# Reshaping a nanobody against holo-[acyl-carrier-protein] synthase

A phenylalanine sits on a helix of holo-[acyl-carrier-protein] synthase from a Syntrophobacteraceae bacterium, in a site that mixes hydrophobic side chains, charged residues and glycine-rich loops. That site is our nanobody's target.

Target sequence: MIRIFQGIDLVNVDKLQRVIARHSAFVEDIYTPRERKYCMAHSSPHRHLAGRFAVKEACLKALGQGISSSGIGRVLTDIEVLSKPHGPPELILHGWAAALGKRKHIVQRTVSISHSGDYAVAMVVLVGMDPFHVSSEGF

Starting nanobody: QVQLVESGGGLVQPGGRLRLSCAASGFTSYPYLMQWYRQSPGTERELVAAIIPISGITDYGDSVKGRFTISRDNAKTTVYLEMNSLKPEDTATYYCSAQASGKQYWGRGTQVTVSS

Folding the sequences together gives this model.
């Protein structure tokens, strides 16, 4: 049986830019080196940083990690967006996010990012597999 | 040095209201999640409310949903808890908490007492 987990989030680009200006460690704490390299290569880096932040928040929602979760050590670098020359970006889970994805039997992950006006929007869809249909020889 | 300073606690009658404030300072990393917890003597610390300051997304514990509202000053890392329709069971020490860089930080707490 297939289960669908999804999340959507919007991030105001100017608000994020102000946060980054006031908090010198924000970018290093939230984004992986690959994400930073990609975003900073564009003429409007904050638009791309906002898109990645929206993905991370949408992924929290999709994993069922409401903001009332008391997860110490849940760094947002464990939710990584990898850009490709063609096609949609790839969502890669590490650490705590990977462990939770494994417990939910996530077999596919999709992400879409769009920008309009002052906002970045992201949608995350995770596809899980019912444990009763998962064979022990399969993997 | 990281500091979370709560204020606004006190004694209030049942059905009353209070507004708690939490001022955050000294963070080099943005506190991407801010929370209110409470604890009565002899009990475990209970999550009351949470907010993601950038997006404004909020969440609440079941016992306070509909009565309490968490909010944030957009210009600062100050978080508020508006508490309405207070009950004696809301009596507790209220703690502000923030998560940044994979760490959780705590304030010293402010006492709220709801009593006739």
């Amino acid at each position: 049986m297939i289960r669908i987990f999804q999340g959507i989030d919007l991030v105001n680009v100017d608000k994020l830019q102000r946060v980054i200006a006031r908090h010198s460690a924000f970018v290093e704490d939230i984004y992986t080196p690959r994400e930073r390299k990609y975003c900073m290569a564009h003429s409007s880096p904050h638009r791309h940083l906002a898109g990645r932040f929206a993905v991370k928040e949408a992924c929290l929602k999709a994993l069922g990690q409401g903001i009332s979760s008391s997860g110490i050590g849940r760094v947002l670098t464990d939710i990584e967006v990898l850009s490709k020359p063609h096609g949609p970006p790839e969502l890669i889970l590490h650490g705590w996010a990977a462990a939770l994805g494994k417990r939910k039997h996530i077999v596919q992950r999709t992400v879409s990012i769009s920008h309009s006006g002052d906002y970045a929007v992201a949608m995350v869809v995770l596809v899980g597999m019912d444990p009763f249909h998962v064979s022990s020889e399969g993997f | 040095q990281v500091q979370l300073v709560e204020s606004g606690g006190g004694l209030v009658q049942p059905g009353g209201r209070l507004r708690l404030s939490c001022a955050a300072s000294g963070f080099t990393s943005y506190p991407y999640l801010m929370q209110w917890y409470r604890q009565s003597p002899g009990t475990e610390r209970e999550l009351v409310a949470a907010i993601i300051p950038i997006s404004g997304i909020t969440d609440y514990g079941d016992s306070v949903k509909g009565r309490f509202t968490i909010s944030r000053d957009n210009a600062k890392t100050t978080v508020y808890l508006e508490m309405n329709s207070l009950k004696p069971e809301d009596t507790a020490t209220y703690y502000c908490s923030a998560q940044a860089s994979g760490k959780q930080y705590w304030g010293r707490g402010t006492q709220v007492t709801v009593s006739s």

The structures here are computed, so every effect on binding is a prediction too. Numbering runs sequentially along each chain, making that phenylalanine target Phe26. Each variant makes substitutions in the running best nanobody and is compared with it.

## What happens with tyrosine 30 to threonine and isoleucine 54 to aspartate?

Prediction: The variant comes out behind. In the starting binder, Tyr30 in CDR1 lies against target Val19, His23 and Phe26, while Ile54 in CDR2 meets target Val19, Phe26 and Phe53. The variant cannot be placed reliably, but losing a ring and adding a charge probably suits this oily patch poorly.

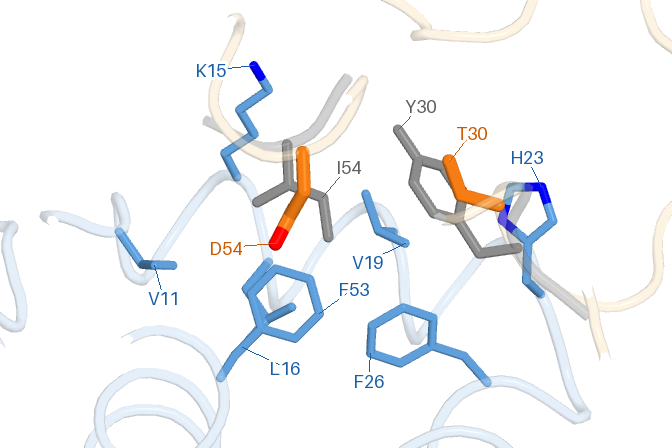
Tyrosine 30 to threonine and isoleucine 54 to aspartate are overlaid on the earlier pose, old side chains gray, new ones orange, and target residues including Val19 and Phe26 blue. The close-ups each come from a single predicted structure, whose polar contacts are dashed; the text goes by what most predictions agree on, which may be fewer bonds.

## What about tyrosine 30 to isoleucine and leucine 33 to serine?

Prediction: This pair also falls behind. It removes the tyrosine ring and the CDR1 leucine that touches target Ile67. Lost hydrophobic contact is a plausible cause, though the new pose is uncertain.

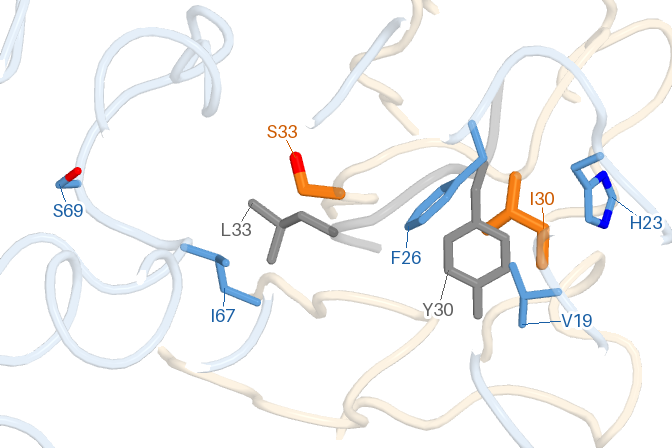
Tyrosine 30 to isoleucine and leucine 33 to serine appear with target Phe26 and Ile67.

## How do tyrosine 30 to asparagine and isoleucine 54 to valine fare?

Prediction: The starting design stays ahead. Both replacements are smaller and may cover target Val19 and Phe26 less well, but no trustworthy pose confirms this.

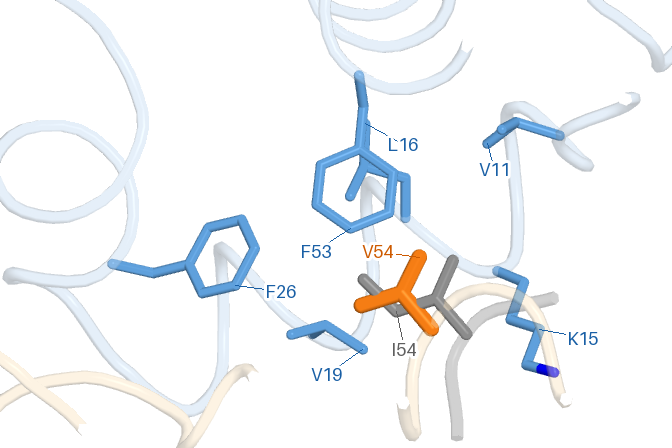
Isoleucine 54 to valine is shown with target Val19, Phe26 and Phe53.

## What follows from tyrosine 32 to valine and isoleucine 57 to leucine?

Prediction: The variant comes out far ahead and becomes the running best. In CDR1, Tyr32 hydrogen-bonds to the target's Arg74 backbone and touches its Leu76; valine instead nestles against target Phe26, Asp29 and Val75. In CDR2, Leu57 keeps target Lys61 and trades Ile67 for Leu60. The binder may sit more snugly against the helices, though neither substitution can take sole credit.

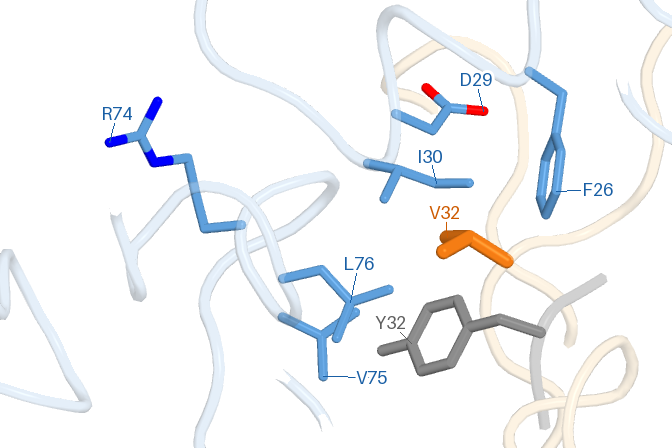
Tyrosine 32 to valine appears with target Phe26, Asp29 and Arg74.

## What about tyrosine 30 to arginine and isoleucine 54 to histidine?

Prediction: This one lands far behind. Both original residues contact target Val19 and Phe26, where charged or polar replacements are probably unwelcome. The modeled placement is too doubtful to say more.

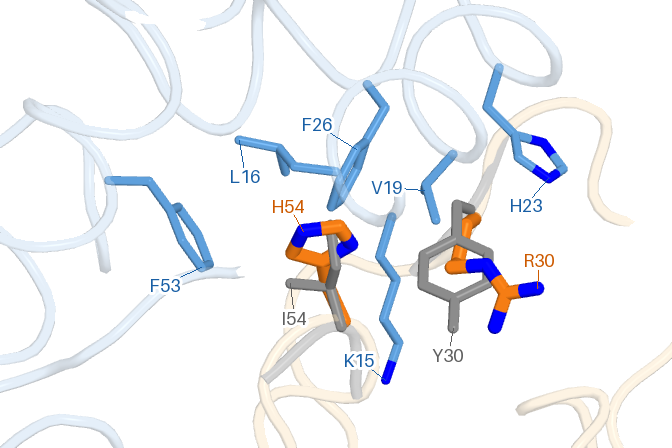
Tyrosine 30 to arginine and isoleucine 54 to histidine are overlaid on the earlier pose, with target Val19 and Phe26.

## How do isoleucine 54 to tyrosine and aspartate 59 to valine compare?

Prediction: They come out ahead, and both carry forward. Binder Tyr54 keeps isoleucine's hydrophobic partners, adds target Lys15 and hydrogen-bonds to the target's Leu16 backbone. Also in CDR2, Val59 gives up aspartate's hydrogen bond to target Gly66 and rests against Ile67 and Ile72. Broader hydrophobic packing may help, although the pose also shifts.

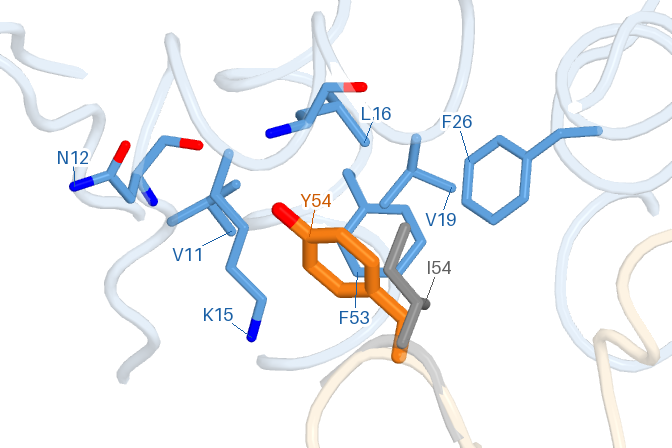
Isoleucine 54 to tyrosine is drawn with target Lys15, Leu16 and Phe53.

## What comes of tyrosine 54 to phenylalanine and glutamine 99 to tyrosine?

Prediction: The variant moves ahead and is the new running best. Binder Phe54 loses the hydrogen bond to target Leu16 but gains contact with Val11, suggesting the hydroxyl is dispensable. In CDR3, Tyr99 stays against target Gly73, exchanging glutamine's hydrogen bond there for contact with Asp29. Either substitution could drive the gain.

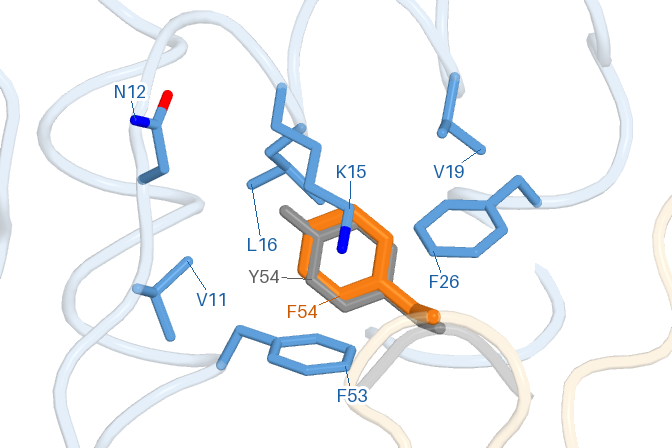
Tyrosine 54 to phenylalanine appears with target Val11, Leu16 and Phe53.

## What about serine 101 to arginine and glycine 102 to arginine?

Prediction: The result is about level, so the running best stands. Both CDR3 positions hydrogen-bond to target Asp29 through their backbones, before and after, which may explain their tolerance. Binder Arg101 also reaches target Ala25, without evident benefit.

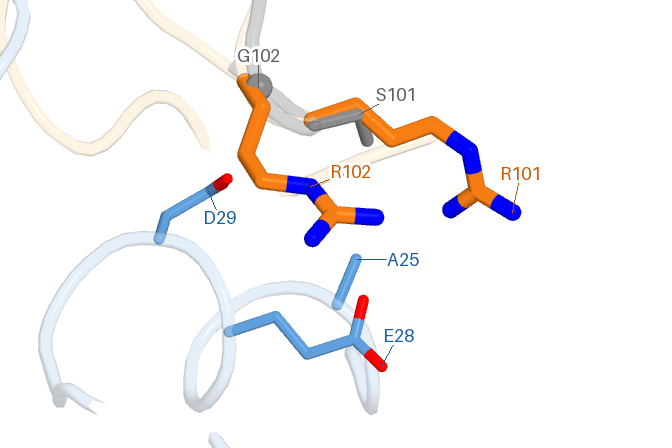
Serine 101 to arginine and glycine 102 to arginine appear with target Ala25, Glu28 and Asp29.

## Where do glycine 102 to lysine and glutamine 104 to threonine land?

Prediction: They finish roughly even and are not kept. Binder Lys102 preserves the backbone bond to target Asp29 and touches Glu28. Binder Gln104 only grazes target Gly73, so threonine's lack of a stable contact probably costs little.

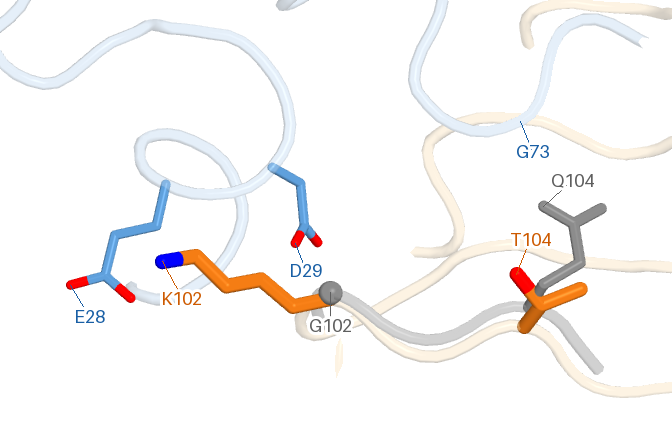
Glycine 102 to lysine and glutamine 104 to threonine appear with target Glu28, Asp29 and Gly73.

## What happens with tyrosine 30 to asparagine and valine 32 to arginine?

Prediction: The variant drops far behind. Binder Asn30 keeps target His23 but loses Val19 and Phe26. Binder Arg32 keeps target Asp29 and Ile30 but also loses Phe26. Uncovering that ring is a likely cost.

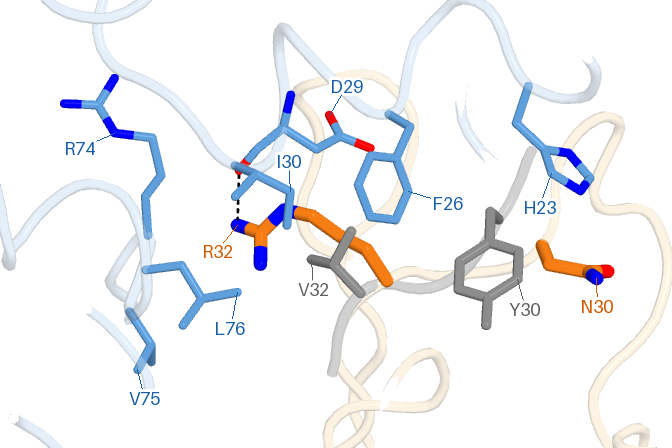
Tyrosine 30 to asparagine and valine 32 to arginine are shown with target His23, Phe26 and Asp29.

## How do isoleucine 52 to leucine and valine 59 to aspartate fare?

Prediction: They come out behind. The nanobody adopts a different pose, with CDR2 position 52 leaving target Glu57 and Leu76 for Phe26, Asp29 and Ile72. Binder Asp59 hydrogen-bonds to the target's Ile72 backbone, replacing valine's contact with Ile67. The rearrangement obscures each substitution's role.

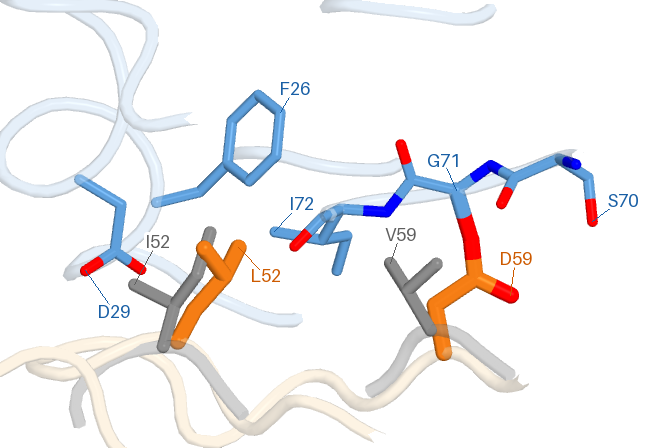
Isoleucine 52 to leucine and valine 59 to aspartate appear with target Phe26 and Ile72, the old binder overlaid on the new pose.

## What about serine 29 to asparagine and isoleucine 52 to leucine?

Prediction: The running best stays far ahead. In CDR1, Ser29 brushes target His23, whereas asparagine meets Ala25. Binder Leu52 keeps target Glu57 and Leu76 and adds Leu60. The damage may be indirect: binder Tyr30 and Val32 both lose target Phe26, and Tyr30 also loses target Val19.

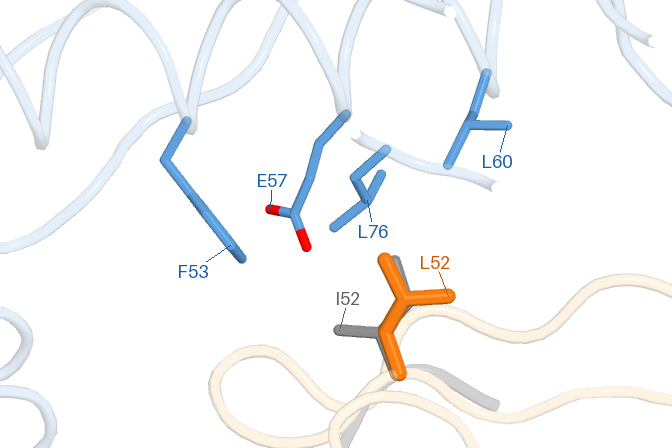
Isoleucine 52 to leucine is drawn with target Glu57, Leu60 and Leu76.

## What follows from leucine 33 to glycine and serine 55 to lysine?

Prediction: This variant ends up behind. In CDR2, Lys55 replaces serine's hydrogen bond to target Glu57 with salt bridges to Asp9 and Glu57. However, glycine gives up leucine's contact with target Val75, and binder Tyr30 and Val32 lose target Val19 and Phe26, respectively. The charge pairs apparently cannot repay the lost packing.

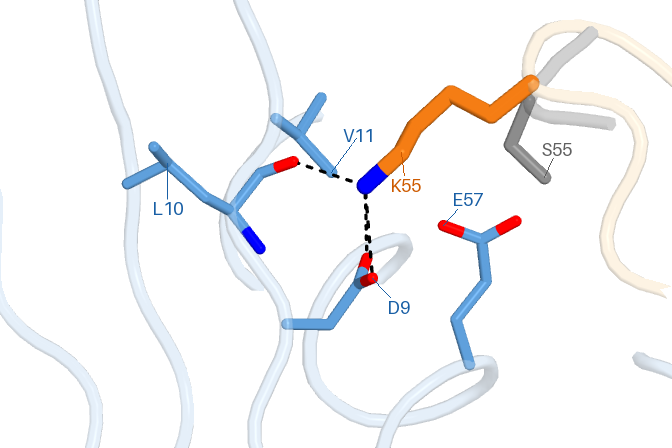
Serine 55 to lysine appears with target Asp9 and Glu57.

## How do leucine 33 to isoleucine and phenylalanine 54 to leucine compare?

Prediction: They come out far behind. Binder position 33 still touches target Val75, but Leu54 loses target Val11, Phe26 and the backbone hydrogen bond to Lys15. The missing ring is the likelier cause, though it is not tested alone.

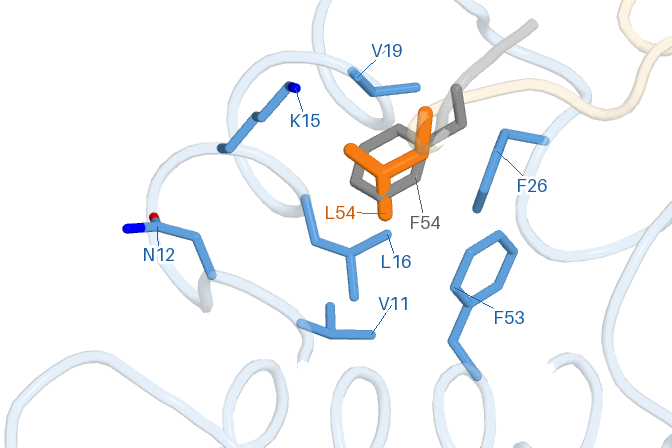
Phenylalanine 54 to leucine is shown with target Val11, Lys15 and Phe26.

## Where do leucine 57 to tyrosine and serine 101 to asparagine land?

Prediction: The pair falls behind. Binder Tyr57 keeps target Leu60 and Lys61 but loses Glu57, while binder Asn101 retains its backbone bond to target Asp29 and adds Ala25. These modest contact changes do not clearly explain the result.

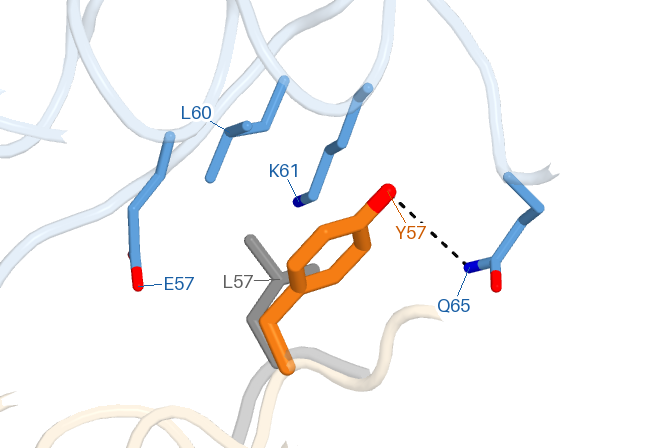
Leucine 57 to tyrosine appears with target Glu57, Leu60 and Lys61.

## What comes of phenylalanine 54 to valine and tyrosine 99 to histidine?

Prediction: The variant comes out behind. Binder Val54 still touches target Val19, Phe26 and Phe53 but no longer reaches Val11 or Leu16. Binder His99 hydrogen-bonds to target Gly73 and loses Asp29. The smaller side chains probably cover too little surface.

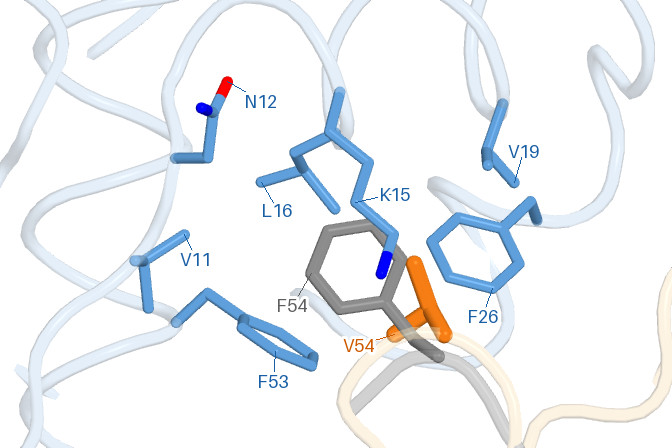
Phenylalanine 54 to valine is drawn with target Val11, Leu16 and Phe26.

## What does this target want?

The overall best comes out far ahead of the start in the prediction. It carries tyrosine 32 to valine, isoleucine 54 to phenylalanine, isoleucine 57 to leucine, aspartate 59 to valine and glutamine 99 to tyrosine.

Final nanobody: QVQLVESGGGLVQPGGRLRLSCAASGFTSYPVLMQWYRQSPGTERELVAAIIPFSGLTVYGDSVKGRFTISRDNAKTTVYLEMNSLKPEDTATYYCSAYASGKQYWGRGTQVTVSS

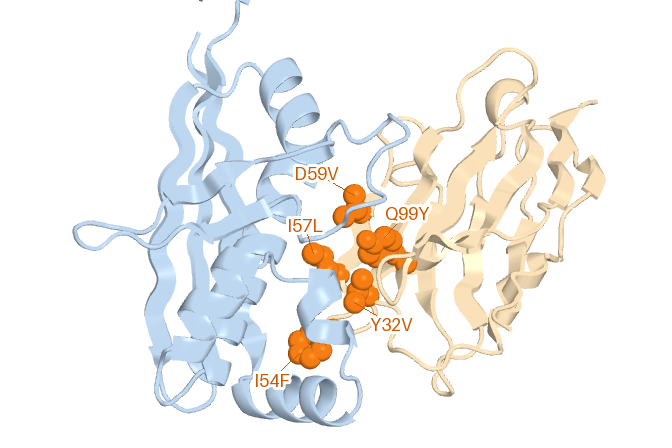
The final complex shows the target in pale blue and the binder in pale orange, with side chains changed from the start as orange spheres.

The predictions favor surrounding target Phe26 with hydrophobic binder side chains: tyrosine at 30, a compact valine at 32 and a phenyl ring at 54 that also reaches target Val11, Leu16, Val19 and Phe53. Around this core, they favor keeping binder Leu33, Ile52, Leu57, Val59 and Tyr99 for packing, with Ser55 hydrogen-bonding to target Glu57. Binder positions 101 and 102 hold target Asp29 through their backbones and appear more tolerant.

Because substitutions come in pairs, these preferences remain inferences. The predictions argue against shrinking binder positions 30 and 54, putting charge beside target Phe26, swapping binder Ile52 for leucine, and accepting new polar contacts at the expense of hydrophobic packing.